Client: The target is an excisionase family DNA binding domain-containing protein from Pseudomonas abietaniphila.

Target sequence: MSQPQPVTPLALGIDDAATAIGVARSALYAIVARGEIESFKLGKRRLILVKNLDAYINRVAKEGAR

Starting antibody Fv, numbered sequentially along each chain: VH: QVQLQESGPGLVKPSETLSLTCTVSGGSISSSRVSWGWIRQPPGKGLEWIGSIVPSAYAIYNPSLKSRVTISVDTSKNQFSLKMNSMTAADTAVYYCARQGGVYDDDDDDSSQQRFDYWGQGTLVTVSS VL: QSALTQPPSVSGAPGQRVAISCTGSSAKIGAGDPVHWYQQLPRTAPKLLIYGNNKRASGVPDRFSGSQSGTSASLVITGLQPEDEADYFCQSYVFRPILNVFGTGTKVTVL

Folding the sequences together gives this model.
């Protein structure tokens, strides 16, 4: 079996992150503002690390499983 | 108008890996506020979402399939792809690619969220010796 | 896994009204999650029919309508036509966990 060869980014822009989790851009900014997902700036762009988005998704999944 | 077309082998041996590609035409895979999904339908049965990917290559998967599925995107070819490992007879299905709509900032009506508005014609994948 | 429950089949004569229910196993529909509907004609891909509970996709006749009330959603076809004979699927998006869930499907038969 060959190993998977995924091409996964290290970080996303806000628009793609919002689209991926199915929320409006303004809702994602609110999530970030509350500190529920960490973000950072690279130049003028605000980005979210994939690992932080993954962690958020896992948290909300555990909350919904209850 | 946007059109999607699946391509790949129609026959896969048990335990092997399925590899499918979806080619998008009439629009850009990098379109704002959309994602690109894979859905399957076993013959005579219902639809199951496999996963979706945004243009920057971040993918979300159905938790029931996540351990053996990888979705990828090649924006330069206007394509996205599905790999599914460890195929069994239960994976025999028609596989569809589709465009999935996002949520817009000035749309207070969340009711449009995550609809599949354009579909490919589907490709039958049979898992058999 | 999780699925939205639909009746396996409904039937009606031409010109009659049929209704298809879509009910969540966890009652998530009643919490405001939107429902979309797809028509799948024989040997074809699904096609978006209704989105956001009650909005018709482009080109869909007004004899198709959707609604959401309580813990279920409904697709109604009035003035039933022979070409409406198809499978119909509902779909909802769940945020916790993030998941696209399809209904079990309903075959509409025109008598």
């Amino acid at each position: 079996m060959s190993q998977p060869q995924p091409v996964t980014p290290l970080a996303l822009g806000i628009d793609d992150a919002a689209t991926a989790i199915g929320v409006a851009r303004s809702a994602l900014y609110a999530i970030v503002a509350r500190g529920e997902i960490e973000s950072f700036k690279l130049g003028k762009r605000r980005l979210i690390l994939v690992k932080n988005l993954d962690a958020y998704i896992n948290r909300v999944a555990k909350e919904g499983a209850r | 108008q946007v059109q999607l077309q699946e391509s790949g082998p129609g026959l896969v041996k048990p335990s092997e890996t399925l590899s499918l590609t979806c080619t998008v035409s009439g629009g850009s895979i990098s379109s704002s506020r959309v994602s690109w999904g894979w859905i399957r339908q076993p013959p005579g049965k219902g639809l199951e979402w496999i996963g979706s990917i945004v243009p920057s290559a971040y993918a979300i998967y159905n938790p029931s399939l996540k351990s053996r599925v990888t979705i990828s995107v090649d924006t330069s070819k206007n394509q996205f792809s599905l790999k599914m490992n460890s195929m069994t007879a239960a994976d025999t299905a028609v596989y569809y690619c589709a465009r999935q709509g996002g949520v817009y900032d000035d749309d207070d009506d969340d009711s449009s969220q995550q609809r599949f508005d354009y579909w490919g014609q589907g490709t039958l994948v049979t898992v058999s010796s | 896994q999780s699925a939205l429950t639909q009746p396996p089949s409904v039937s009606g004569a031409p010109g009659q009204r049929v209704a298809i229910s879509c009910t969540g196993s966890s009652a998530k529909i009643g919490a405001g999650d939107p429902v979309h509907w797809y028509q799948q004609l024989p040997r074809t891909a699904p096609k978006l029919l209704i989105y956001g509970n009650n909005k018709r996709a482009s080109g869909v006749p007004d004899r198709f309508s959707g609604s959401q009330s309580g813990t279920s959603a409904s697709l109604v076809i009035t003035g039933l036509q022979p070409e409406d004979e198809a499978d119909y699927f509902c779909q909802s998006y769940v945020f916790r966990p993030i998941l696209n869930v399809f209904g079990t499907g309903t075959k509409v038969t025109v008598l």

Every structure and every effect on binding here comes from computation, not from experiment.

The first trial changes heavy Asp105 to Lys and light Tyr93 to Phe. What happens?

Consultant: Predicted affinity increases, and this becomes the current lead. In CDR-L3, light Tyr93 hydrogen-bonds to the backbone of target Ile21 and packs against Gly22. Phe gives up the bond but packs against both, suggesting that the hydroxyl is dispensable. Heavy 105 in CDR-H3 has no steady contact either way, and neither edit can be credited alone.

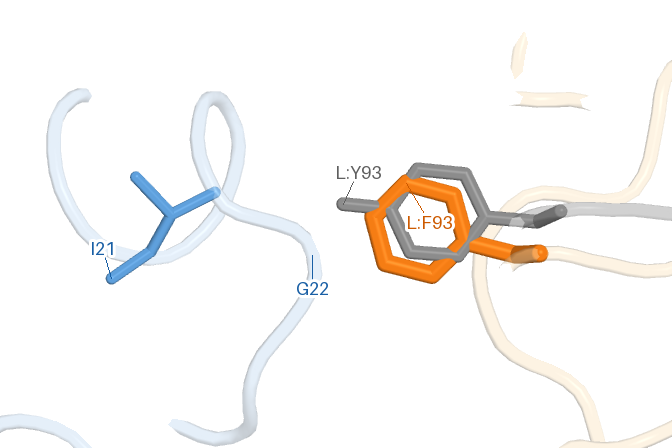
Light Tyr93 to Phe beside target Ile21 and Gly22, with the old side chain gray, the new one orange and target residues blue. These views use one predicted model apiece and draw its polar contacts as dashes; some don't hold up in repeat predictions, and the text doesn't count them.

Client: What about heavy Val54 to Ile, Ser56 to Met and Asp109 to Ser?

Consultant: The variant badly underperforms in silico, with no reliable binding pose. In the current lead's CDR-H2, heavy Val54 rests on target Asp16, Thr19 and Ala20, while heavy Ser56 hydrogen-bonds to Asp16 through both side chain and backbone. Met lacks Ser's hydroxyl, a possible cause. Heavy Asp109 has no steady contact to lose.

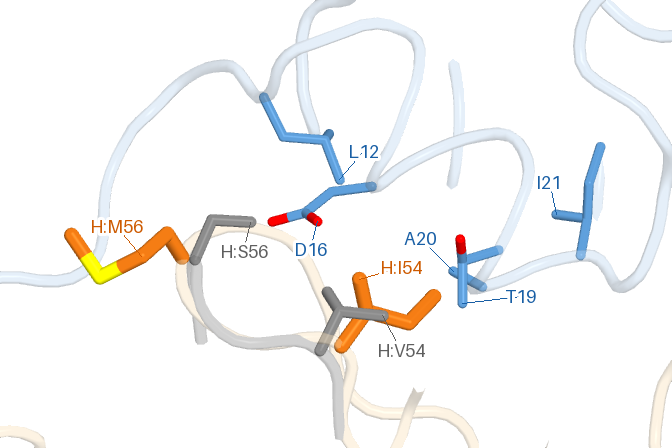
Heavy Val54 to Ile and Ser56 to Met, overlaid on the earlier pose near target Leu12, Asp16, Thr19 and Ala20.

Client: And heavy Val54 to Lys, Asp106 to Phe and Gln114 to Leu?

Consultant: Predicted affinity decreases sharply, and no credible pose emerges. In CDR-H3, heavy Asp106 hydrogen-bonds to the backbone of target Ser26, and heavy Gln114 to that of target Thr19. Neither hydrophobic replacement can do this with its side chain, and Lys brings charge into Val's packing site. Any of these could be responsible.

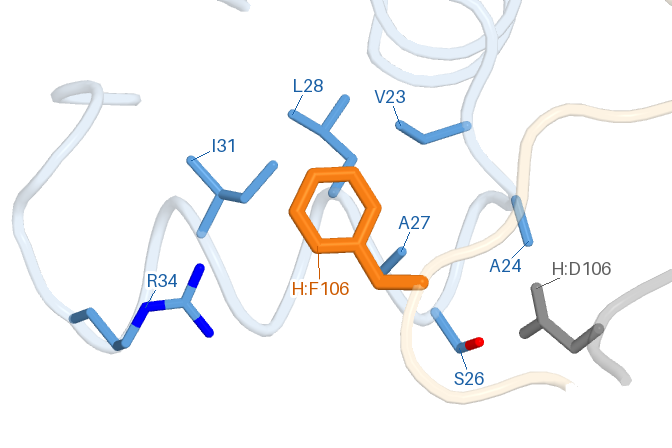
Heavy Asp106 to Phe, overlaid on the earlier pose near target Ala24, Ser26 and Ala27.

Client: How do heavy Ser56 to Met and Ala57 to Gly fare?

Consultant: They underperform the current lead in silico. Heavy Met56 packs against target Leu12 and Asp16 but loses the hydrogen bonds, and heavy Val54 slips off Asp16. Heavy 57 only grazes the target before and after. New CDR-H3 bonds to the backbone of target Gly22 and Ala24 apparently fail to compensate.

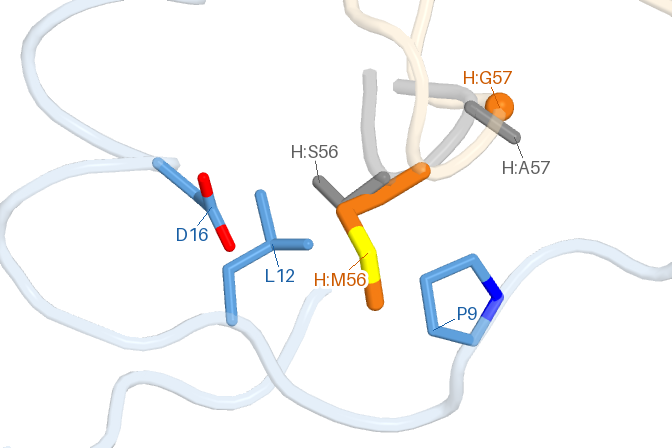
Heavy Ser56 to Met and Ala57 to Gly near target Pro9, Leu12 and Asp16.

Client: Suppose the edits are just heavy Val54 to Ile and Ser56 to Met?

Consultant: Predicted affinity decreases steeply, and the model cannot place the binder reliably. The collapse seen with this pair earlier therefore does not require the heavy 109 edit. Two larger side chains may crowd the helix around target Asp16.

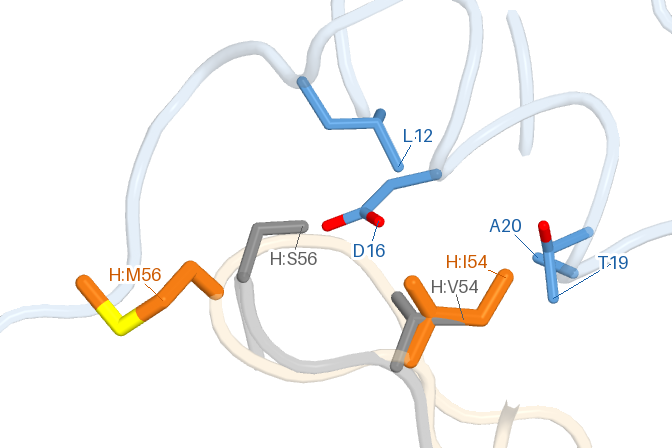
Heavy Val54 to Ile and Ser56 to Met, overlaid on the earlier pose beside target Leu12, Asp16, Thr19 and Ala20.

Client: Next come heavy Arg33 to Tyr, Val103 to Ile and Asp106 to Glu, with light Phe95 to Tyr.

Consultant: That underperforms by a wide margin in silico, leaving no dependable pose. Tyr cannot keep the salt bridge from heavy Arg33 in CDR-H1 to target Asp15. Light 95 gains a hydroxyl among target Ile21, Val23 and Tyr56, a largely hydrophobic patch. The other edits enlarge residues touching target Ala24 and Ser26, so the cause remains open.

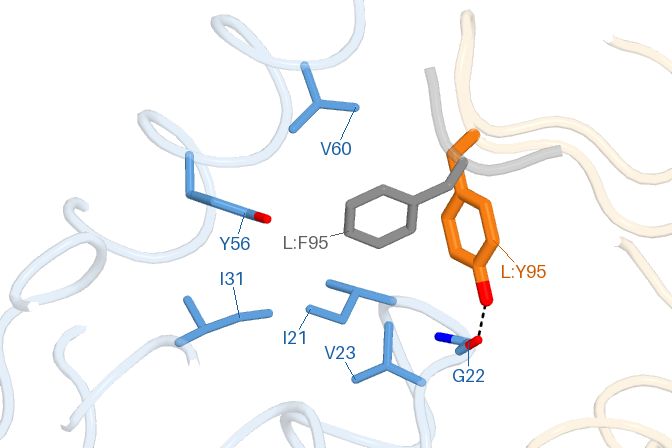
Light Phe95 to Tyr among target Ile21, Val23, Ile31 and Tyr56.

Client: What follows from heavy Ile60 to Trp, Asp106 to Gln and Gln114 to His?

Consultant: A large decrease in predicted affinity, with the binder's placement uncertain. Heavy Ile60 in CDR-H2 fits against target Ala20 and Ile57, where Trp may be too bulky. The other edits alter the side chains bonded to the backbone of target Ser26 and Thr19.

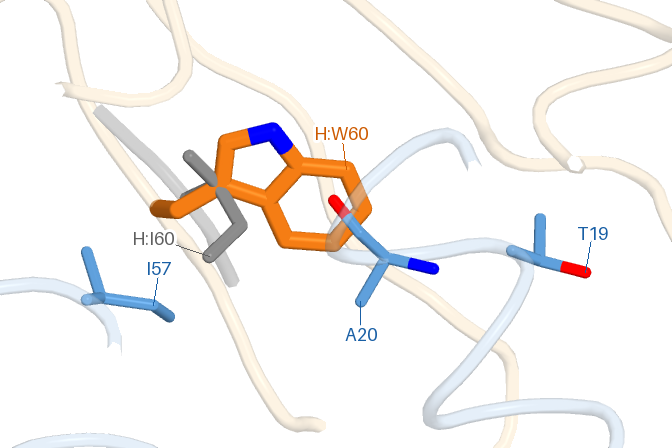
Heavy Ile60 to Trp, overlaid on the earlier pose near target Thr19, Ala20 and Ile57.

Client: How about heavy Val54 to Ile with Asp109 to Ser?

Consultant: This pair outperforms in silico and becomes the current lead. Heavy Ile54 keeps Val's contacts and reaches target Leu12, plausibly through its extra carbon, while heavy 109 still has no steady contact. Heavy Ala57 gains a backbone bond to target Thr8, though heavy Ile60 loses its packing. The second trial differs only by heavy Met56, so Met is the damaging edit in that combination.

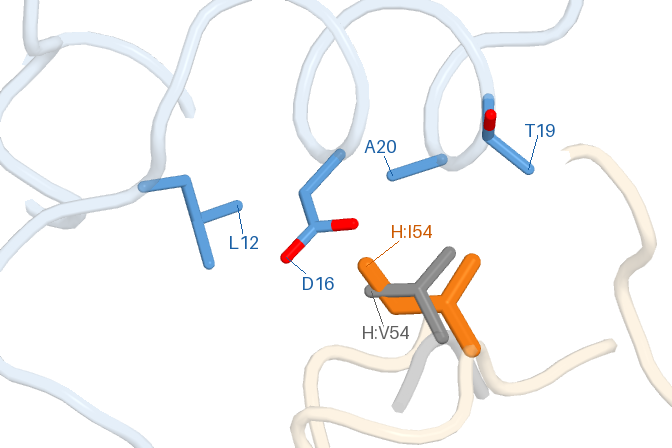
Heavy Val54 to Ile against target Leu12, Asp16, Thr19 and Ala20.

Client: What do heavy Tyr58 to Ile and light Ile98 to Asp do?

Consultant: Predicted affinity decreases greatly, and no trustworthy pose remains. Heavy Tyr58 in CDR-H2 nestles among target Leu12, Ala20, Val50, Leu53 and Ile57 and hydrogen-bonds to Asp54. Ile lacks both its reach and its hydroxyl. Light Ile98 in CDR-L3 covers target Ile21, Ile57 and Val60, where burying a carboxylate is probably costly.

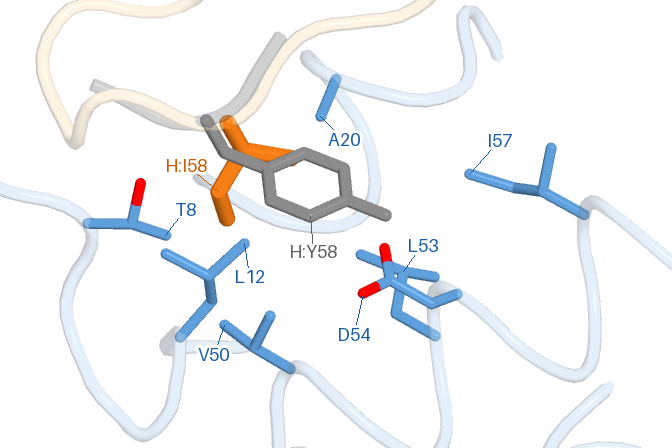
Heavy Tyr58 to Ile, overlaid on the earlier pose among target Leu12, Val50, Leu53, Asp54 and Ile57.

Client: And heavy Arg33 to Leu with light Phe93 to Glu?

Consultant: In silico it underperforms severely, without a convincing pose. Heavy Arg33 only brushes target Thr19 in the current lead, whereas light Phe93 lies against target Ile21 and Gly22. Replacing that ring with a charge seems the likelier problem, although it is not isolated.

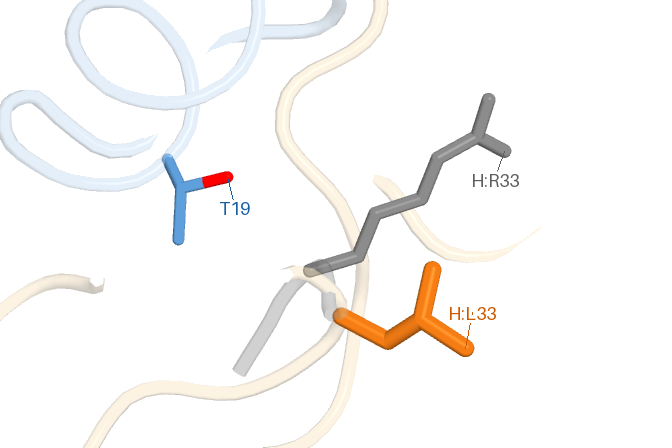
Heavy Arg33 to Leu, overlaid on the earlier pose near target Thr19.

Client: Take heavy Ser35 to Lys and Ser111 to Tyr, plus light Phe95 to Ile.

Consultant: Predicted affinity increases, making this the current lead. In CDR-H1, heavy Ser35 hardly reaches target Thr19, but Lys packs along Thr19 and Ala20 and hydrogen-bonds to the Ala20 backbone. Its positive charge may suit that helix end. Heavy 111 in CDR-H3 goes from no steady contact to covering target Val23 and Ala24. Together these may outweigh light Ile95's looser contact with target Val23 and Tyr56.

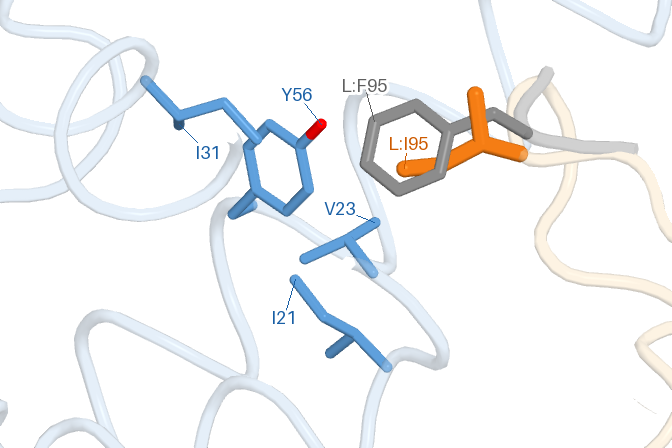
Light Phe95 to Ile near target Ile21, Val23, Ile31 and Tyr56.

Client: What happens with heavy Ser56 to Met and Arg115 to Lys?

Consultant: It falls far behind, underperforming in silico with no settled pose. Heavy Arg115 in CDR-H3 has no steady target contact, and Lys keeps its charge. Suspicion falls on heavy Met56, which gives up Ser's bond to target Asp16, though an indirect effect on CDR-H3 is possible.

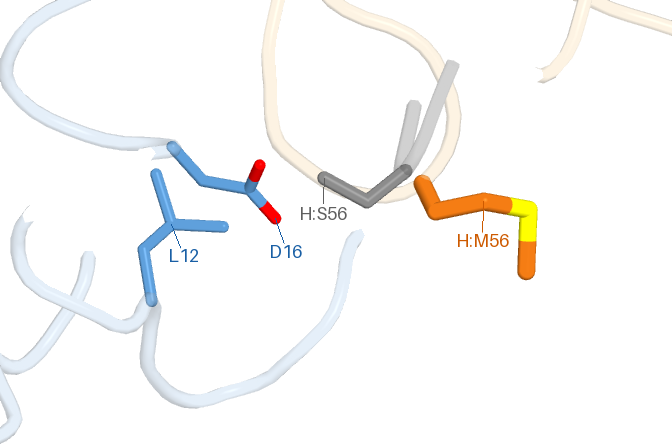
Heavy Ser56 to Met, overlaid on the earlier pose beside target Leu12 and Asp16.

Client: How about heavy Ile54 to Trp, with light Phe93 to Asp and Ile95 to Tyr?

Consultant: Predicted affinity decreases drastically, and the pose becomes unreliable. Trp may overfill heavy Ile54's site against target Leu12, Asp16, Thr19 and Ala20. Asp replaces the ring on target Gly22 with a charge, and Tyr adds bulk and polarity near target Val23. Their effects cannot be separated.

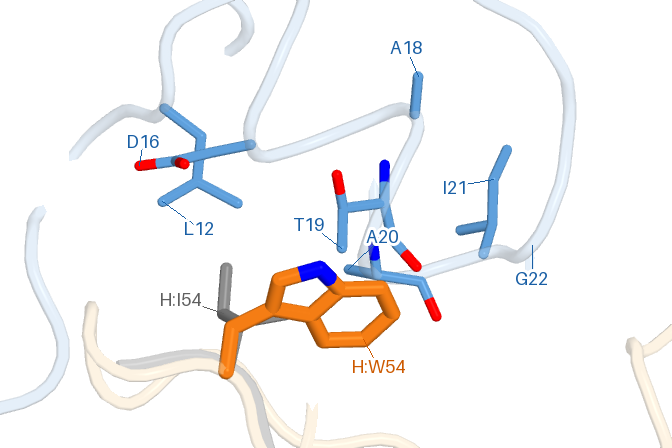
Heavy Ile54 to Trp, overlaid on the earlier pose near target Leu12, Asp16, Thr19 and Ala20.

Client: And light Ile95 to Leu with Arg96 to Tyr?

Consultant: The pair underperforms heavily in silico. Light Arg96 forms salt bridges with target Glu36 and Glu63, which Tyr trades for packing on Ala61, Gly64 and Ala65. Light Leu95 rests on target Val60, while heavy Tyr58 and Ile60 lose their packing on target Ile57. The lost charge pairing is a plausible cause.

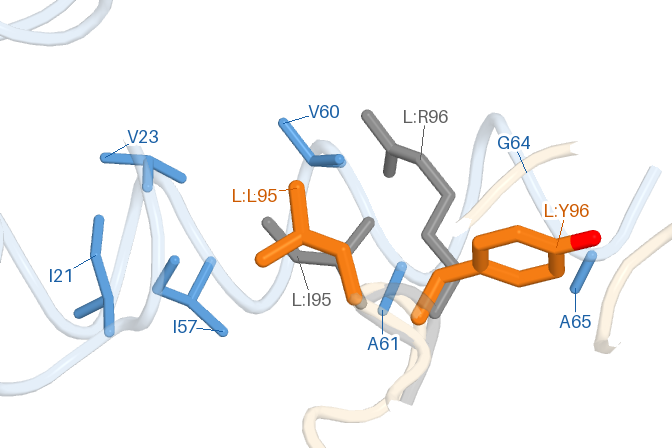
Light Arg96 to Tyr and Ile95 to Leu near target Val60, Ala61, Gly64 and Ala65, with the old binder overlaid on the new pose.

Client: What about heavy Ser56 to Met, Ala57 to Gly, Gly101 to Val and Asp107 to Thr?

Consultant: Predicted affinity increases, and this is now the current lead. The edited residues' contacts do not explain it: heavy 56 and 57 lose their bonds to target Asp16 and Thr8, and heavy 101 and 107 in CDR-H3 have no steady contact. Elsewhere, heavy Ile60 gains target Ile21 and heavy Ser112 bonds to the target Gly22 backbone, so the loops may settle differently. Heavy Met56 retains a credible pose only alongside Gly57, perhaps because Gly adds flexibility.

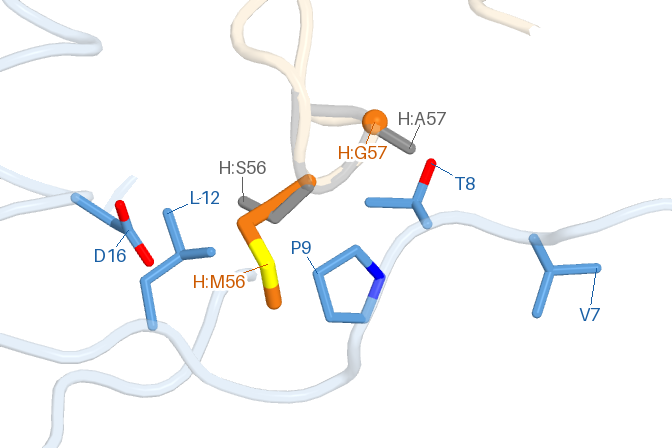
Heavy Ser56 to Met and Ala57 to Gly near target Thr8, Pro9, Leu12 and Asp16.

Client: How do heavy Ile60 to Leu, Tyr104 to Gln and Ser112 to Tyr compare?

Consultant: They underperform in silico. Heavy Leu60 keeps Ile's contacts with target Ala20, Ile21 and Ile57. In CDR-H3, however, Gln loses heavy Tyr104's packing across target Gly22, Val23 and Ala24, and heavy Tyr112 forfeits the bond to Gly22, merely skimming Val23. Those losses probably matter more.

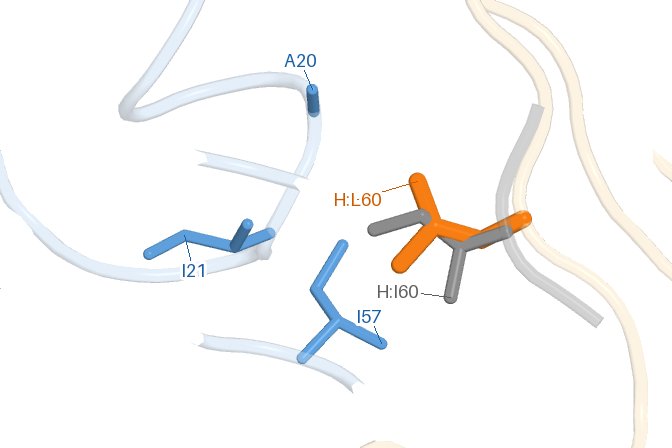
Heavy Ile60 to Leu against target Ala20, Ile21 and Ile57.

Client: Which design is best overall?

Consultant: The one from the fifteenth trial, which far outperforms the start in silico and has a confidently modelled interface. It carries heavy Lys35, Ile54, Met56, Gly57, Val101, Lys105, Thr107, Ser109 and Tyr111, with light Phe93 and Ile95.

Its sequence is: VH: QVQLQESGPGLVKPSETLSLTCTVSGGSISSSRVKWGWIRQPPGKGLEWIGSIIPMGYAIYNPSLKSRVTISVDTSKNQFSLKMNSMTAADTAVYYCARQVGVYKDTDSDYSQQRFDYWGQGTLVTVSS VL: QSALTQPPSVSGAPGQRVAISCTGSSAKIGAGDPVHWYQQLPRTAPKLLIYGNNKRASGVPDRFSGSQSGTSASLVITGLQPEDEADYFCQSFVIRPILNVFGTGTKVTVL

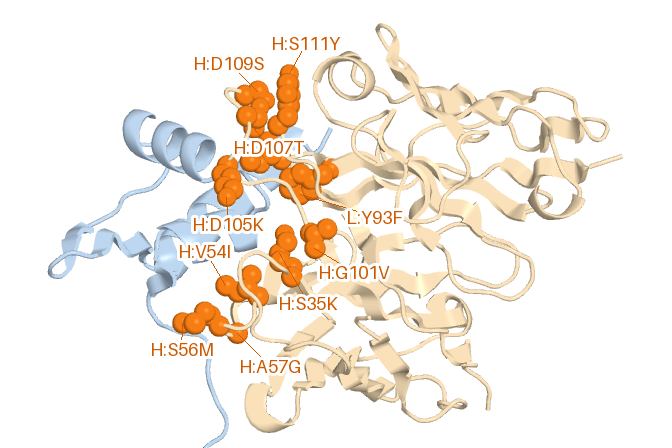
The whole final complex, with the target pale blue, the binder pale orange and side chains that differ from the start as orange spheres.

Client: What does this target want from a binder?

Consultant: The predictions favor hydrophobic cover over target Leu12, Ala20, Ile21 and Ile57, supplied by medium-sized aliphatic residues at heavy 54, heavy 60 and light 98, and by heavy Tyr58, which also bonds to target Asp54. Along target Ala20 to Ala24, they favor aromatic rings at light 93 and heavy 104, with hydrogen bonds to the target backbone from heavy Lys35 and Ser112. Light Arg96 supplies positive charge for target Glu36 and Glu63.

They disfavor variants with acids at light 93 or 98, Trp at heavy 54 or 60, Lys at heavy 54, Tyr at light 95 or 96, or heavy Met56 without Gly57. Because edits come in groups, most of these preferences are inferences about individual positions.